# A nanobody against an arginyl-tRNA synthetase N-terminal domain

The target is a *Rhizobium* protein containing an arginyl-tRNA synthetase N-terminal domain; the sequence may cover only part of the protein. The binder is a 117-residue nanobody. All structures and binding outcomes here are computed, not measured.

Target sequence: MSVKSAALAALASAYKLNGLEAAPSVVRSTKPEFGDLQCNDMMPLAKAAGKTARELAASVATAAHHDVFEDVSVAGPGFLNFRLSNETIAQRRQLCWEIPR

Starting nanobody: QVQLAESGGGLVQPGGSLRLSCSASGGIFRDYVMGWYRQAPGKQRELVASIFIGGGPWTNYADSVKGRFTISRDNVEKRVYLEMNNLKPEDTAVYYCNAEGQEGEYWGQGTQVTVSS

Predicted structure:
């Protein structure tokens, strides 16, 4: 399972728990110090959820779980950041052919 | 470093219109929630409008300006606009362009809007 697929699965589960019917999206983090992947969906989804984007992001972050990630955190106005666990980083180094050459 | 520069402020009569512009440089423009804030003398700075394109188009407005102000952005020219119609004396303030990313916020120097007879 790719890291992107893991993030999308975690977000899909968290969206369902939060009553969100949108398809989740993620991109590679533009600032590595905040994480490995980021989700920018909270700003457009917040109004329909009846929350601020930061409030929705906090709720989604607490529900978005996957063993691949050490944490899912909120930054700025409601960006979600996914940080790979150290175990995942170590496993991928040992199995280098999982990353295309 | 994101750098922001506002323009388009001025003196206008009640009921008039102005269009503010903010040019942005540095950083990746699409990664920021762009916004307009205003501060009248002796008052706290308040959000007027914000716009973001990540995860789908999104805009937000303060209740006091809904229906009168429109925020928009030009991603090619890296500009944000505030079209202000039916201006009222209470809209008198310094208007600031703002960019908020994961690392924090950036502010322009502000442009004065004065609505007076």
């Amino acid at each position: 399972m790719s890291v992107k697929s893991a993030a999308l699965a975690a977000l899909a589960s968290a969206y369902k728990l939060n009553g969100l019917e949108a398809a989740p999206s993620v991109v590679r983090s533009t600032k590595p110090e905040f994480g490995d992947l980021q989700c920018n969906d909270m700003m457009p989804l917040a109004k329909a959820a009846g929350k601020t984007a930061r409030e929705l992001a906090a709720s989604v972050a607490t529900a978005a779980h996957h063993d691949v990630f050490e944490d899912v955190s909120v930054a700025g106005p409601g960006f979600l950041n996914f940080r790979l666990s150290n175990e995942t980083i170590a496993q991928r180094r040992q199995l280098c052919w999982e990353i295309p050459r | 470093q994101v750098q922001l520069a506002e323009s388009g402020g001025g003196l206008v009569q009640p009921g008039g219109s102005l269009r503010l512009s903010c040019s942005a440089s540095g950083g990746i423009f699409r990664d920021y929630v762009m916004g307009w804030y205003r501060q009248a003398p002796g008052k706290q700075r308040e959000l007027v409008a914000s716009i973001f394109i990540g995860g789908g188009p999104w805009t937000n407005y303060a209740d006091s300006v809904k229906g009168r102000f429109t925020i928009s952005r030009d991603n090619v020219e890296k500009r944000v606009y505030l079209e202000m119609n039916n201006l009222k004396p209470e809209d008198t303030a310094v208007y600031y362009c703002n960019a908020e990313g994961q690392e924090g916020e950036y502010w322009g120097q502000g442009t004065q809007v004065t609505v007076s007879s």

Numbering runs sequentially along each chain, without an antibody scheme. The target site combines helix residues (including F34, D41, M43 and P44), strand residues (Q38, A75, F79 and N81) and loop residues (including T30, N40 and P77).

Initially, the binder's CDR1 places D31 against target T30, and V33 against M43 and P77. In CDR2, F52 meets target N40, M43 and F79, while W58 covers M43 and P44. In CDR3, Q102 rests on target F34, A75 and F79 and hydrogen-bonds to Q38 and N81.

Every mutation is in the binder. Each mutant is built from, and compared with, the incumbent: the best design so far.

## G55→V, G56→R, W58→Y and E100→W

With these four mutations, the binder may well bind more avidly, the model suggests. In CDR2, two largely idle glycines give way to working side chains: V55 touches target S25, while R56 forms a salt bridge with D41, hydrogen-bonds to the A23 backbone and leans on P44. Y58 still covers target M43 and P44 but lacks tryptophan's hydrogen bond to the M43 backbone.

In CDR3, W100 extends glutamate's contact with target P77 to G76, a loop surface suited to a flat ring. Binder Q102 loses its bond to target Q38, and E103 slips from F34. No mutation can be credited alone; all four enter the incumbent.

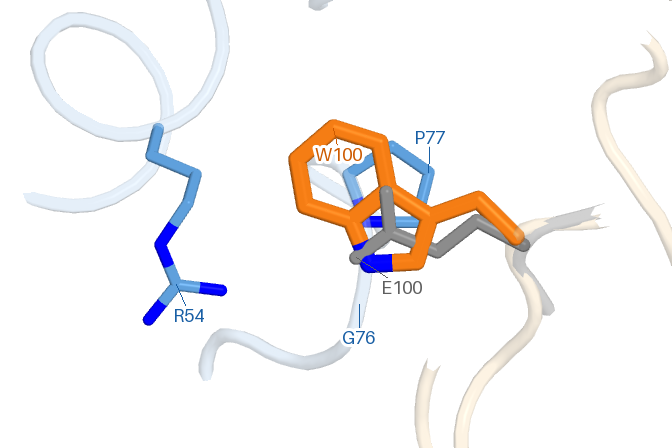
E100→W beside target R54, G76 and P77, with the old side chain gray, the new one orange and target residues blue. The close-ups each come from a single predicted structure, whose polar contacts are dashed; the text goes by what most predictions agree on, which may be fewer bonds.

## I28→V, Y58→G, W100→R and G101→S

Checked in silico, this combination looks like a severe downgrade, with no reliable binding pose. It removes the rings covering target M43 and P44 (Y58) and G76 and P77 (W100), while altering two lightly engaged positions. Lost packing is a plausible cause, though blame cannot be divided.

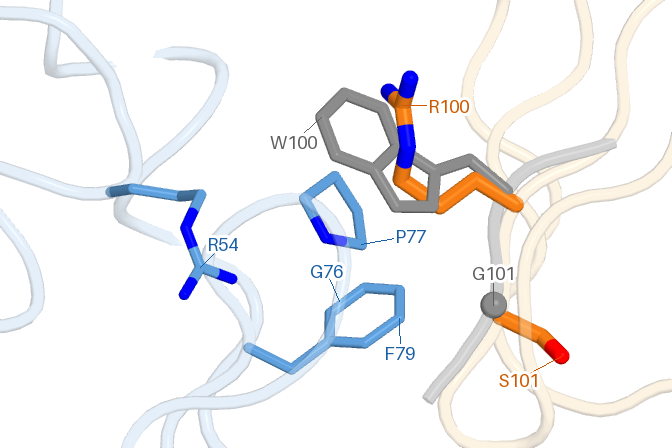
W100→R and G101→S, overlaid on the earlier pose, with target R54, G76, P77 and F79.

## Q102→W

The Q102→W mutant is predicted to bind far less strongly than the incumbent. Glutamine in this CDR3 position lies against target F34 and F79 and hydrogen-bonds to N81. With tryptophan, no convincing complex emerges; the rigid indole may be unable to reproduce that fit.

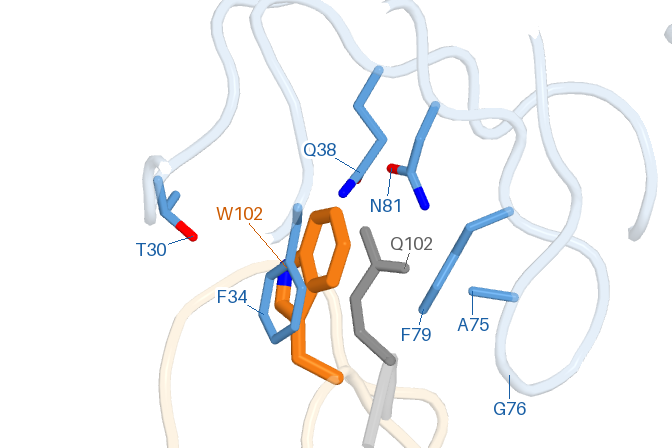
Q102→W, overlaid on the earlier pose, with target residues including F34, F79 and N81.

## V33→I

Against the target, V33→I performs on par with the incumbent in the model. The longer CDR1 side chain keeps target P77 and trades F79 for M43. Binder Y32 and E103 gain polar contacts with target K31, and Q102 regains its bond to Q38, without a net benefit. V33 stays.

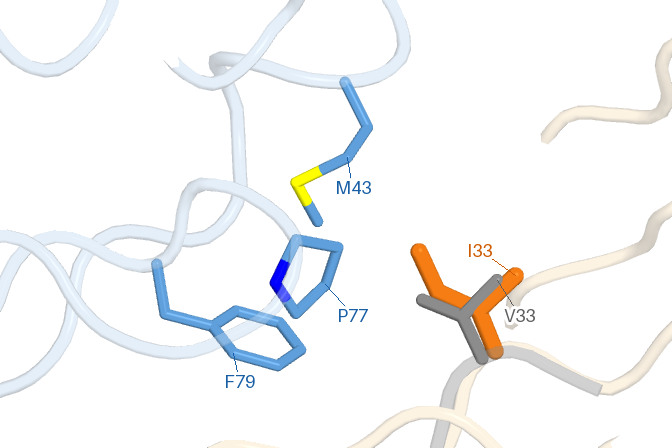
V33→I with target M43, P77 and F79.

## Q102→Y

Q102→Y is a large predicted loss for binding, leaving the pose unresolved. Tyrosine can hydrogen-bond, but its hydroxyl sits beyond a stiff ring and probably cannot stand in for glutamine's amide at target N81. Having aromatic target neighbours, F34 and F79, does not ensure that another ring will fit.

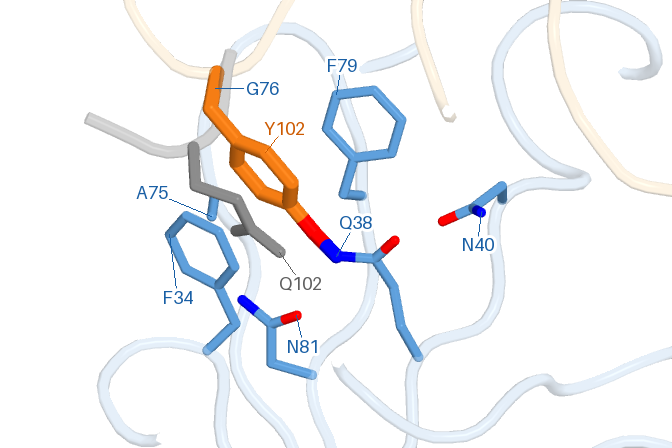
Q102→Y with target residues including F34, Q38, F79 and N81.

## Y58→F

Honestly, the Y58→F mutant looks like a wash in the prediction. Phenylalanine covers target M43 and P44 as tyrosine does, suggesting that the hydroxyl is dispensable. The extra polar contacts with target K31 and Q38 seen with V33→I reappear, again without improvement. The incumbent keeps Y58.

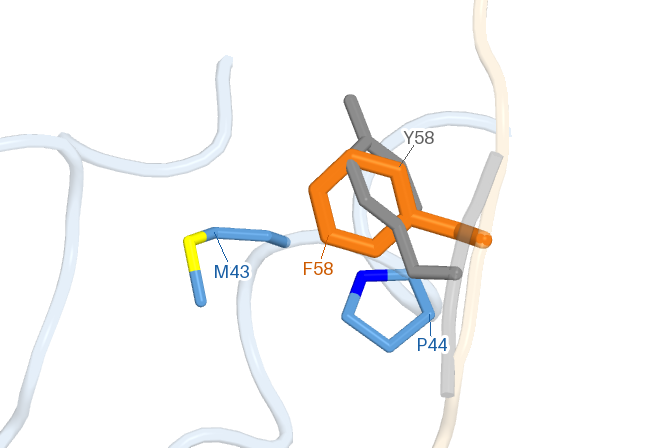
Y58→F with target M43 and P44.

## Q102→L

With Q102→L, the binder is expected to bind much less avidly. The model finds no dependable pose. Leucine is close to glutamine in size but cannot hydrogen-bond to target N81 through its side chain, which suggests that this position needs polarity as well as fit.

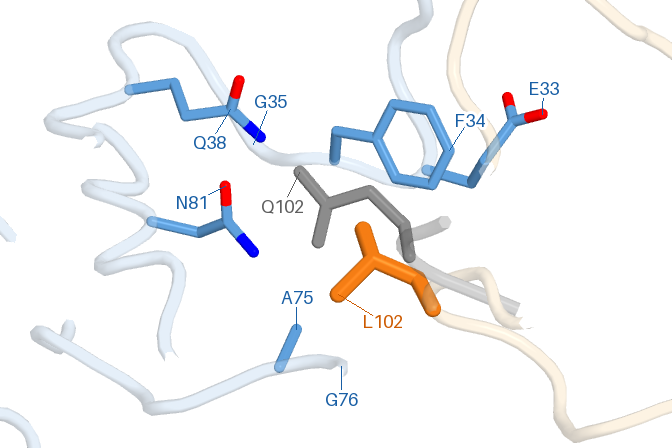
Q102→L with target residues including F34, Q38 and N81.

## R30→S

Checked in silico, R30→S looks like an upgrade. Neither arginine nor serine at this CDR1 position makes a lasting contact with the target, so the contacts do not explain the gain. An indirect effect on the loop is possible. S30 joins the incumbent.

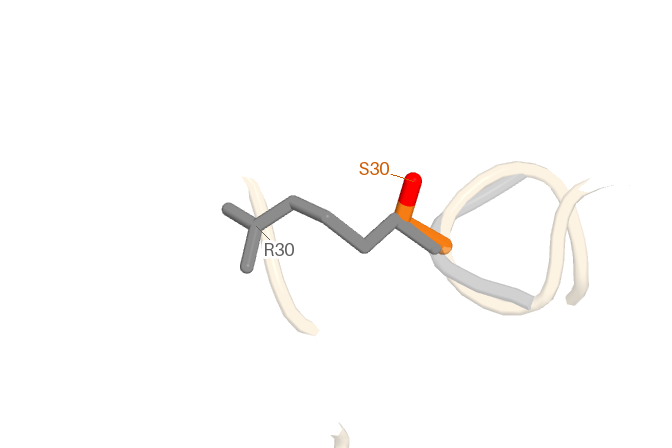
R30→S, with no target residue near enough to be drawn.

## F52→L

Assessed for binding, the F52→L mutant is predicted to be far weaker than the incumbent. Phenylalanine in CDR2 spans target N40, M43 and F79, whereas leucine keeps only N40. The smaller side chain apparently leaves the hydrophobic part of this patch poorly covered.

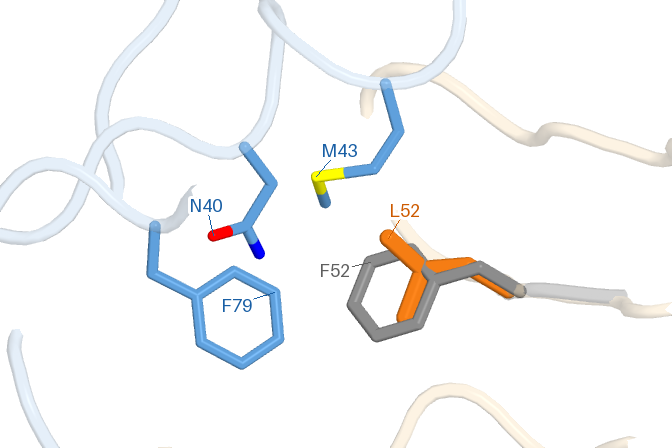
F52→L with target N40, M43 and F79.

## F52→W

Against the target, F52→W performs far worse than the incumbent in the model. Tryptophan touches target N40, M43 and F79 just as phenylalanine does, so the contacts alone give no explanation. Perhaps the larger ring reaches the same partners with a poorer fit.

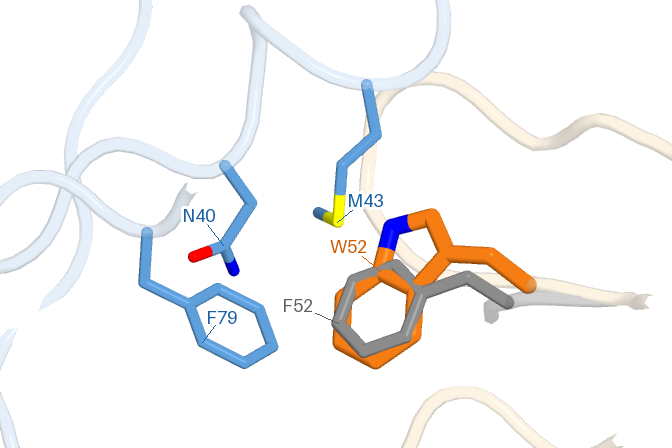
F52→W with target N40, M43 and F79.

## F52→Y, Y58→H, G101→F and E103→Y

Together, these mutations are a heavy predicted loss, and no credible pose remains. Both CDR2 rings beside target M43 become more polar. In CDR3, aromatic side chains replace G101, which grazes target G76, P77 and F79, and E103, which brushes F34. Polarity or crowding could be responsible, but the effects cannot be separated.

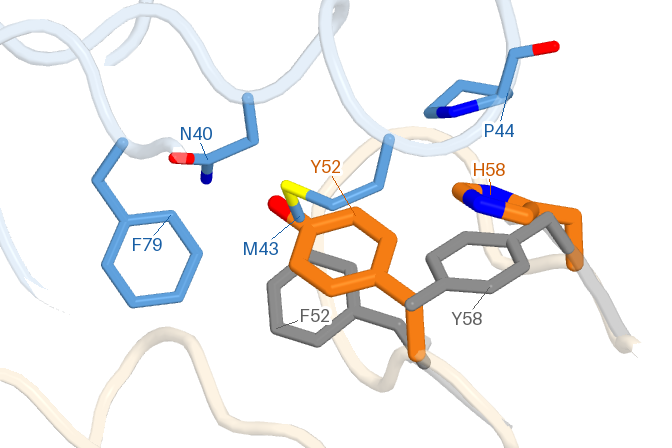
F52→Y and Y58→H, overlaid on the earlier pose, with target N40, M43, P44 and F79.

## V55→I

Frankly, V55→I looks like a long step backward for predicted binding. Isoleucine keeps valine's contact with target S25 and adds V27, while binder V33 picks up target M43. These gains do not account for the decline: touching more of the target need not mean fitting it better.

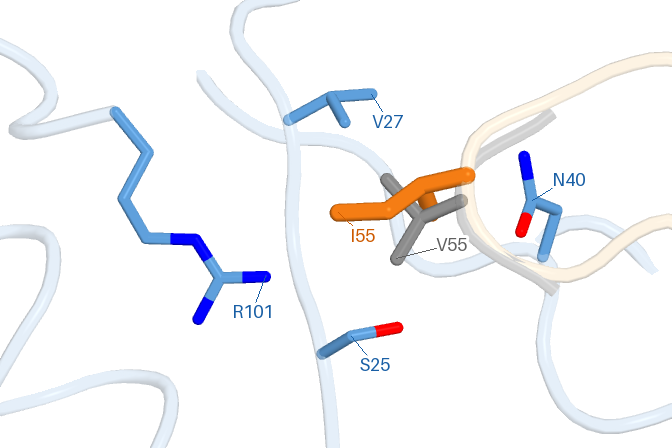
V55→I with target S25, V27, N40 and R101.

## V33→L

With V33→L, the binder may well hold the target more tightly, according to the model. In the current incumbent, valine touches only target P77; leucine also reaches M43, joining nonpolar surfaces. Isoleucine reaches both too, without benefit in the earlier R30 background, so leucine's particular shape may matter. L33 is carried forward.

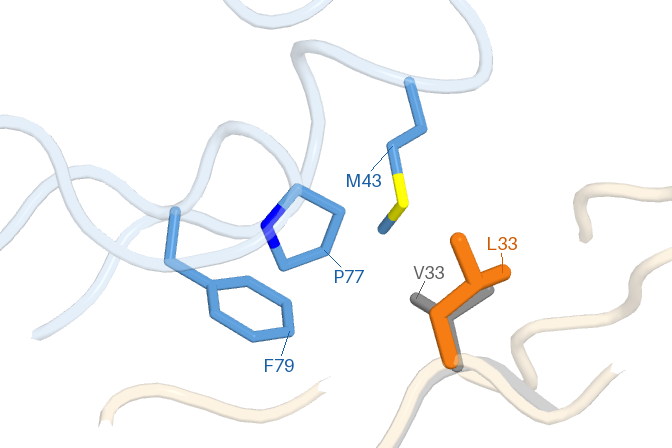
V33→L with target M43, P77 and F79.

## Q102→P

In silico, Q102→P looks like a major downgrade, with no trustworthy pose. Glutamine here lies along target F34, A75 and F79 and bonds to N81. Proline lacks both its reach and its amide, and may also distort the CDR3 backbone.

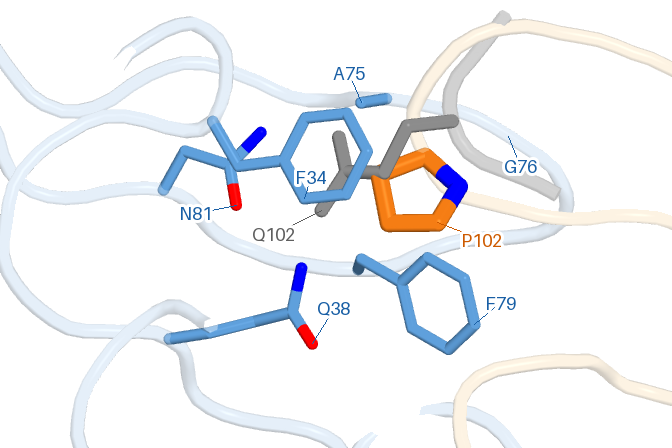
Q102→P with target residues including F34, A75, F79 and N81.

## G101→V

The G101→V mutant is computed to bind far less strongly than the incumbent. Although glycine only skims target G76, P77 and F79, replacing it leaves no well-defined complex. There may be no room for a side chain, or CDR3 may need a backbone conformation that glycine adopts most easily.

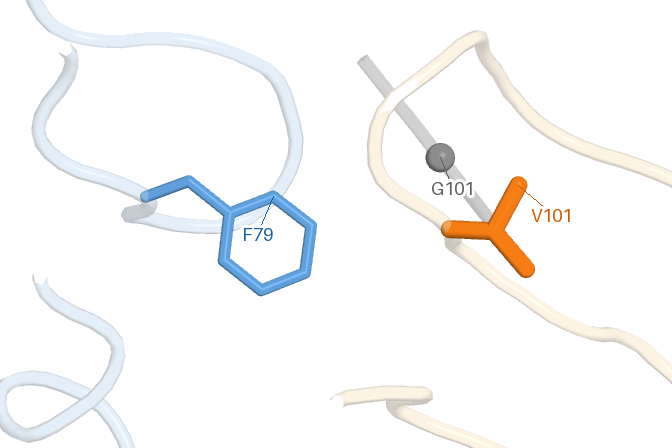
G101→V with target F79.

## D31→T, L33→F, F52→L and Q102→V

Against the target, this mutant performs far worse than the incumbent in the model. The pose shifts. T31 loses aspartate's hydrogen bond to target T30, and V102 leaves the F34 and N81 region to form a backbone-to-backbone hydrogen bond with T30. F33 adds target F79, while L52 trades M43 and F79 for P44.

Elsewhere, binder W100 leaves target R54 and P77, Y32 finds V27 and Q38, and N60 meets M43. The new contacts apparently fail to replace the old ones, though no single mutation can be blamed.

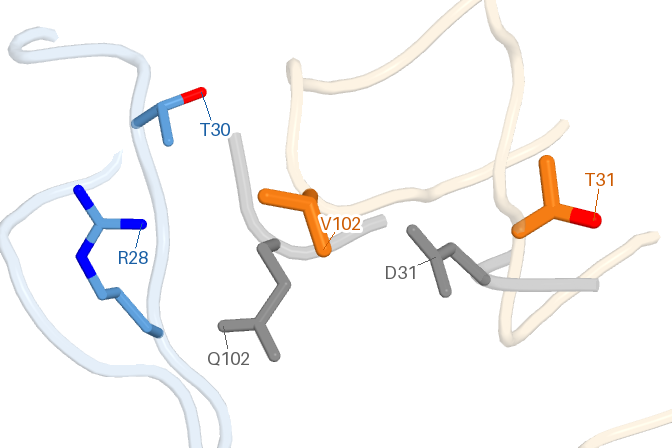
Q102→V and D31→T with target R28 and T30, the old binder overlaid on the new pose.

## F52→L in the L33 background

F52→L, now alongside L33, is a predicted loss for binding, though milder than before. This time leucine holds target M43 and F79 but misses N40, and binder L33 loses M43. In neither background does leucine span the patch that phenylalanine covers, so F52 stays.

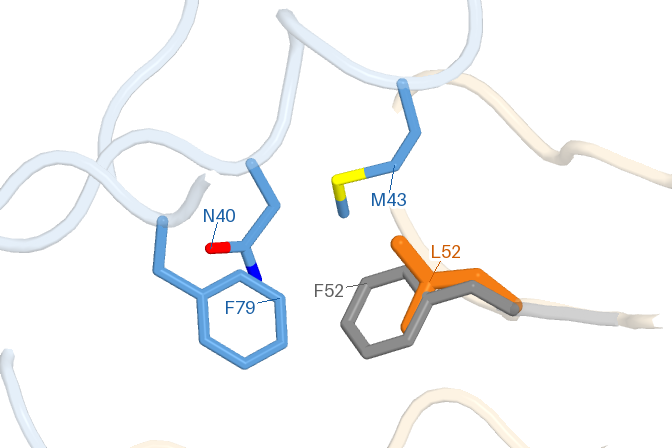
F52→L with target N40, M43 and F79.

## L33→F, V55→I, R56→L and E103→A

Honestly, this mutant looks like a big step backward in the prediction, with no settled pose. R56→L removes the side chain that pairs with target D41, and V55→I is already strongly unfavorable alone. F33 adds bulk where leucine meets target M43 and P77, while A103 replaces a marginal contact with F34. The salt bridge's own worth is not isolated.

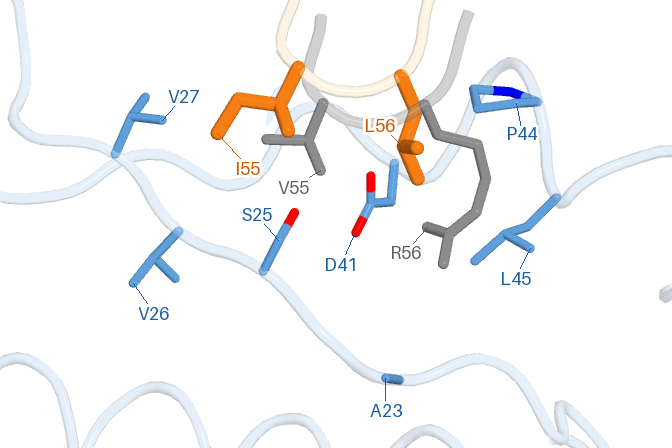
R56→L and V55→I, overlaid on the earlier pose, with target residues including A23, S25, D41 and P44.

## Y58→L

With Y58→L, the binder is expected to bind less avidly. Leucine still touches target M43 and P44, so the partners are unchanged. Since phenylalanine matches tyrosine here, a flat aromatic face probably covers them better than a branched chain does. Y58 stays.

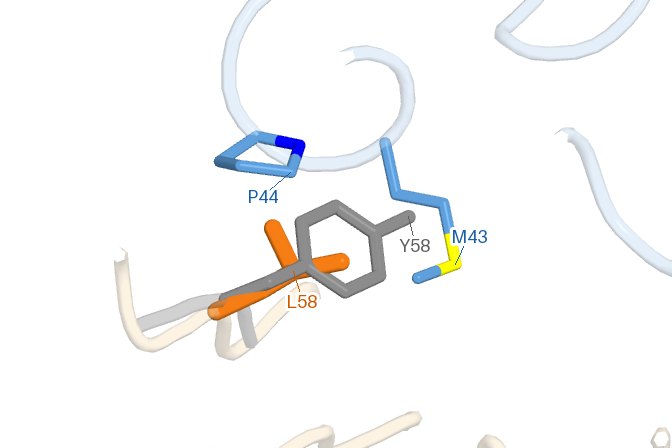
Y58→L with target M43 and P44.

## The best design

The final incumbent carries R30→S, V33→L, G55→V, G56→R, W58→Y and E100→W. It is predicted to bind far better than the starting nanobody, with a confidently modelled interface.

Final sequence: QVQLAESGGGLVQPGGSLRLSCSASGGIFSDYLMGWYRQAPGKQRELVASIFIGVRPYTNYADSVKGRFTISRDNVEKRVYLEMNNLKPEDTAVYYCNAWGQEGEYWGQGTQVTVSS

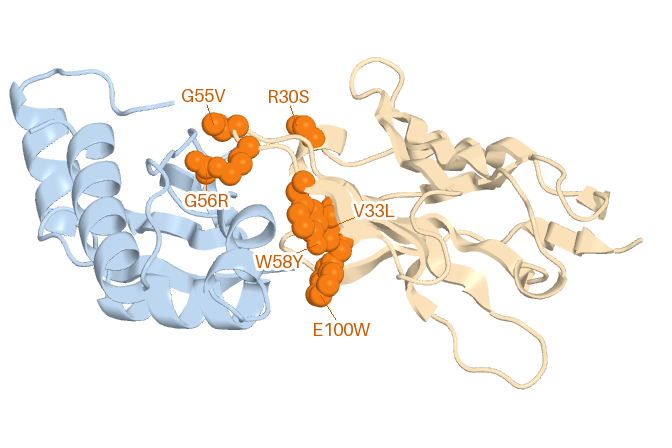
The final complex, with the target pale blue, the binder pale orange and side chains that differ from the start as orange spheres.

## What this target wants from a binder

The predictions favor closely fitted nonpolar side chains around target M43, P44, P77 and F79: leucine at binder position 33, phenylalanine at 52, and tyrosine or phenylalanine at 58. In CDR3, they favor glycine at 101 and glutamine at 102, whose amide bonds to target N81 beside F34, A75 and F79.

The favored design also has binder V55 against target S25, R56 paired with D41, and W100 over R54, G76 and P77, although these arrive together and their separate contributions are unknown. Binder I28 and D31 hold the edge near target T30, and serine is preferred to arginine at binder position 30 for reasons the contacts leave open.

The predictions argue against aromatic, aliphatic or proline replacements for Q102, valine at 101, leucine or tryptophan at 52, isoleucine at 55 and leucine at 58. On this surface, they favor a good fit over extra bulk or additional contacts.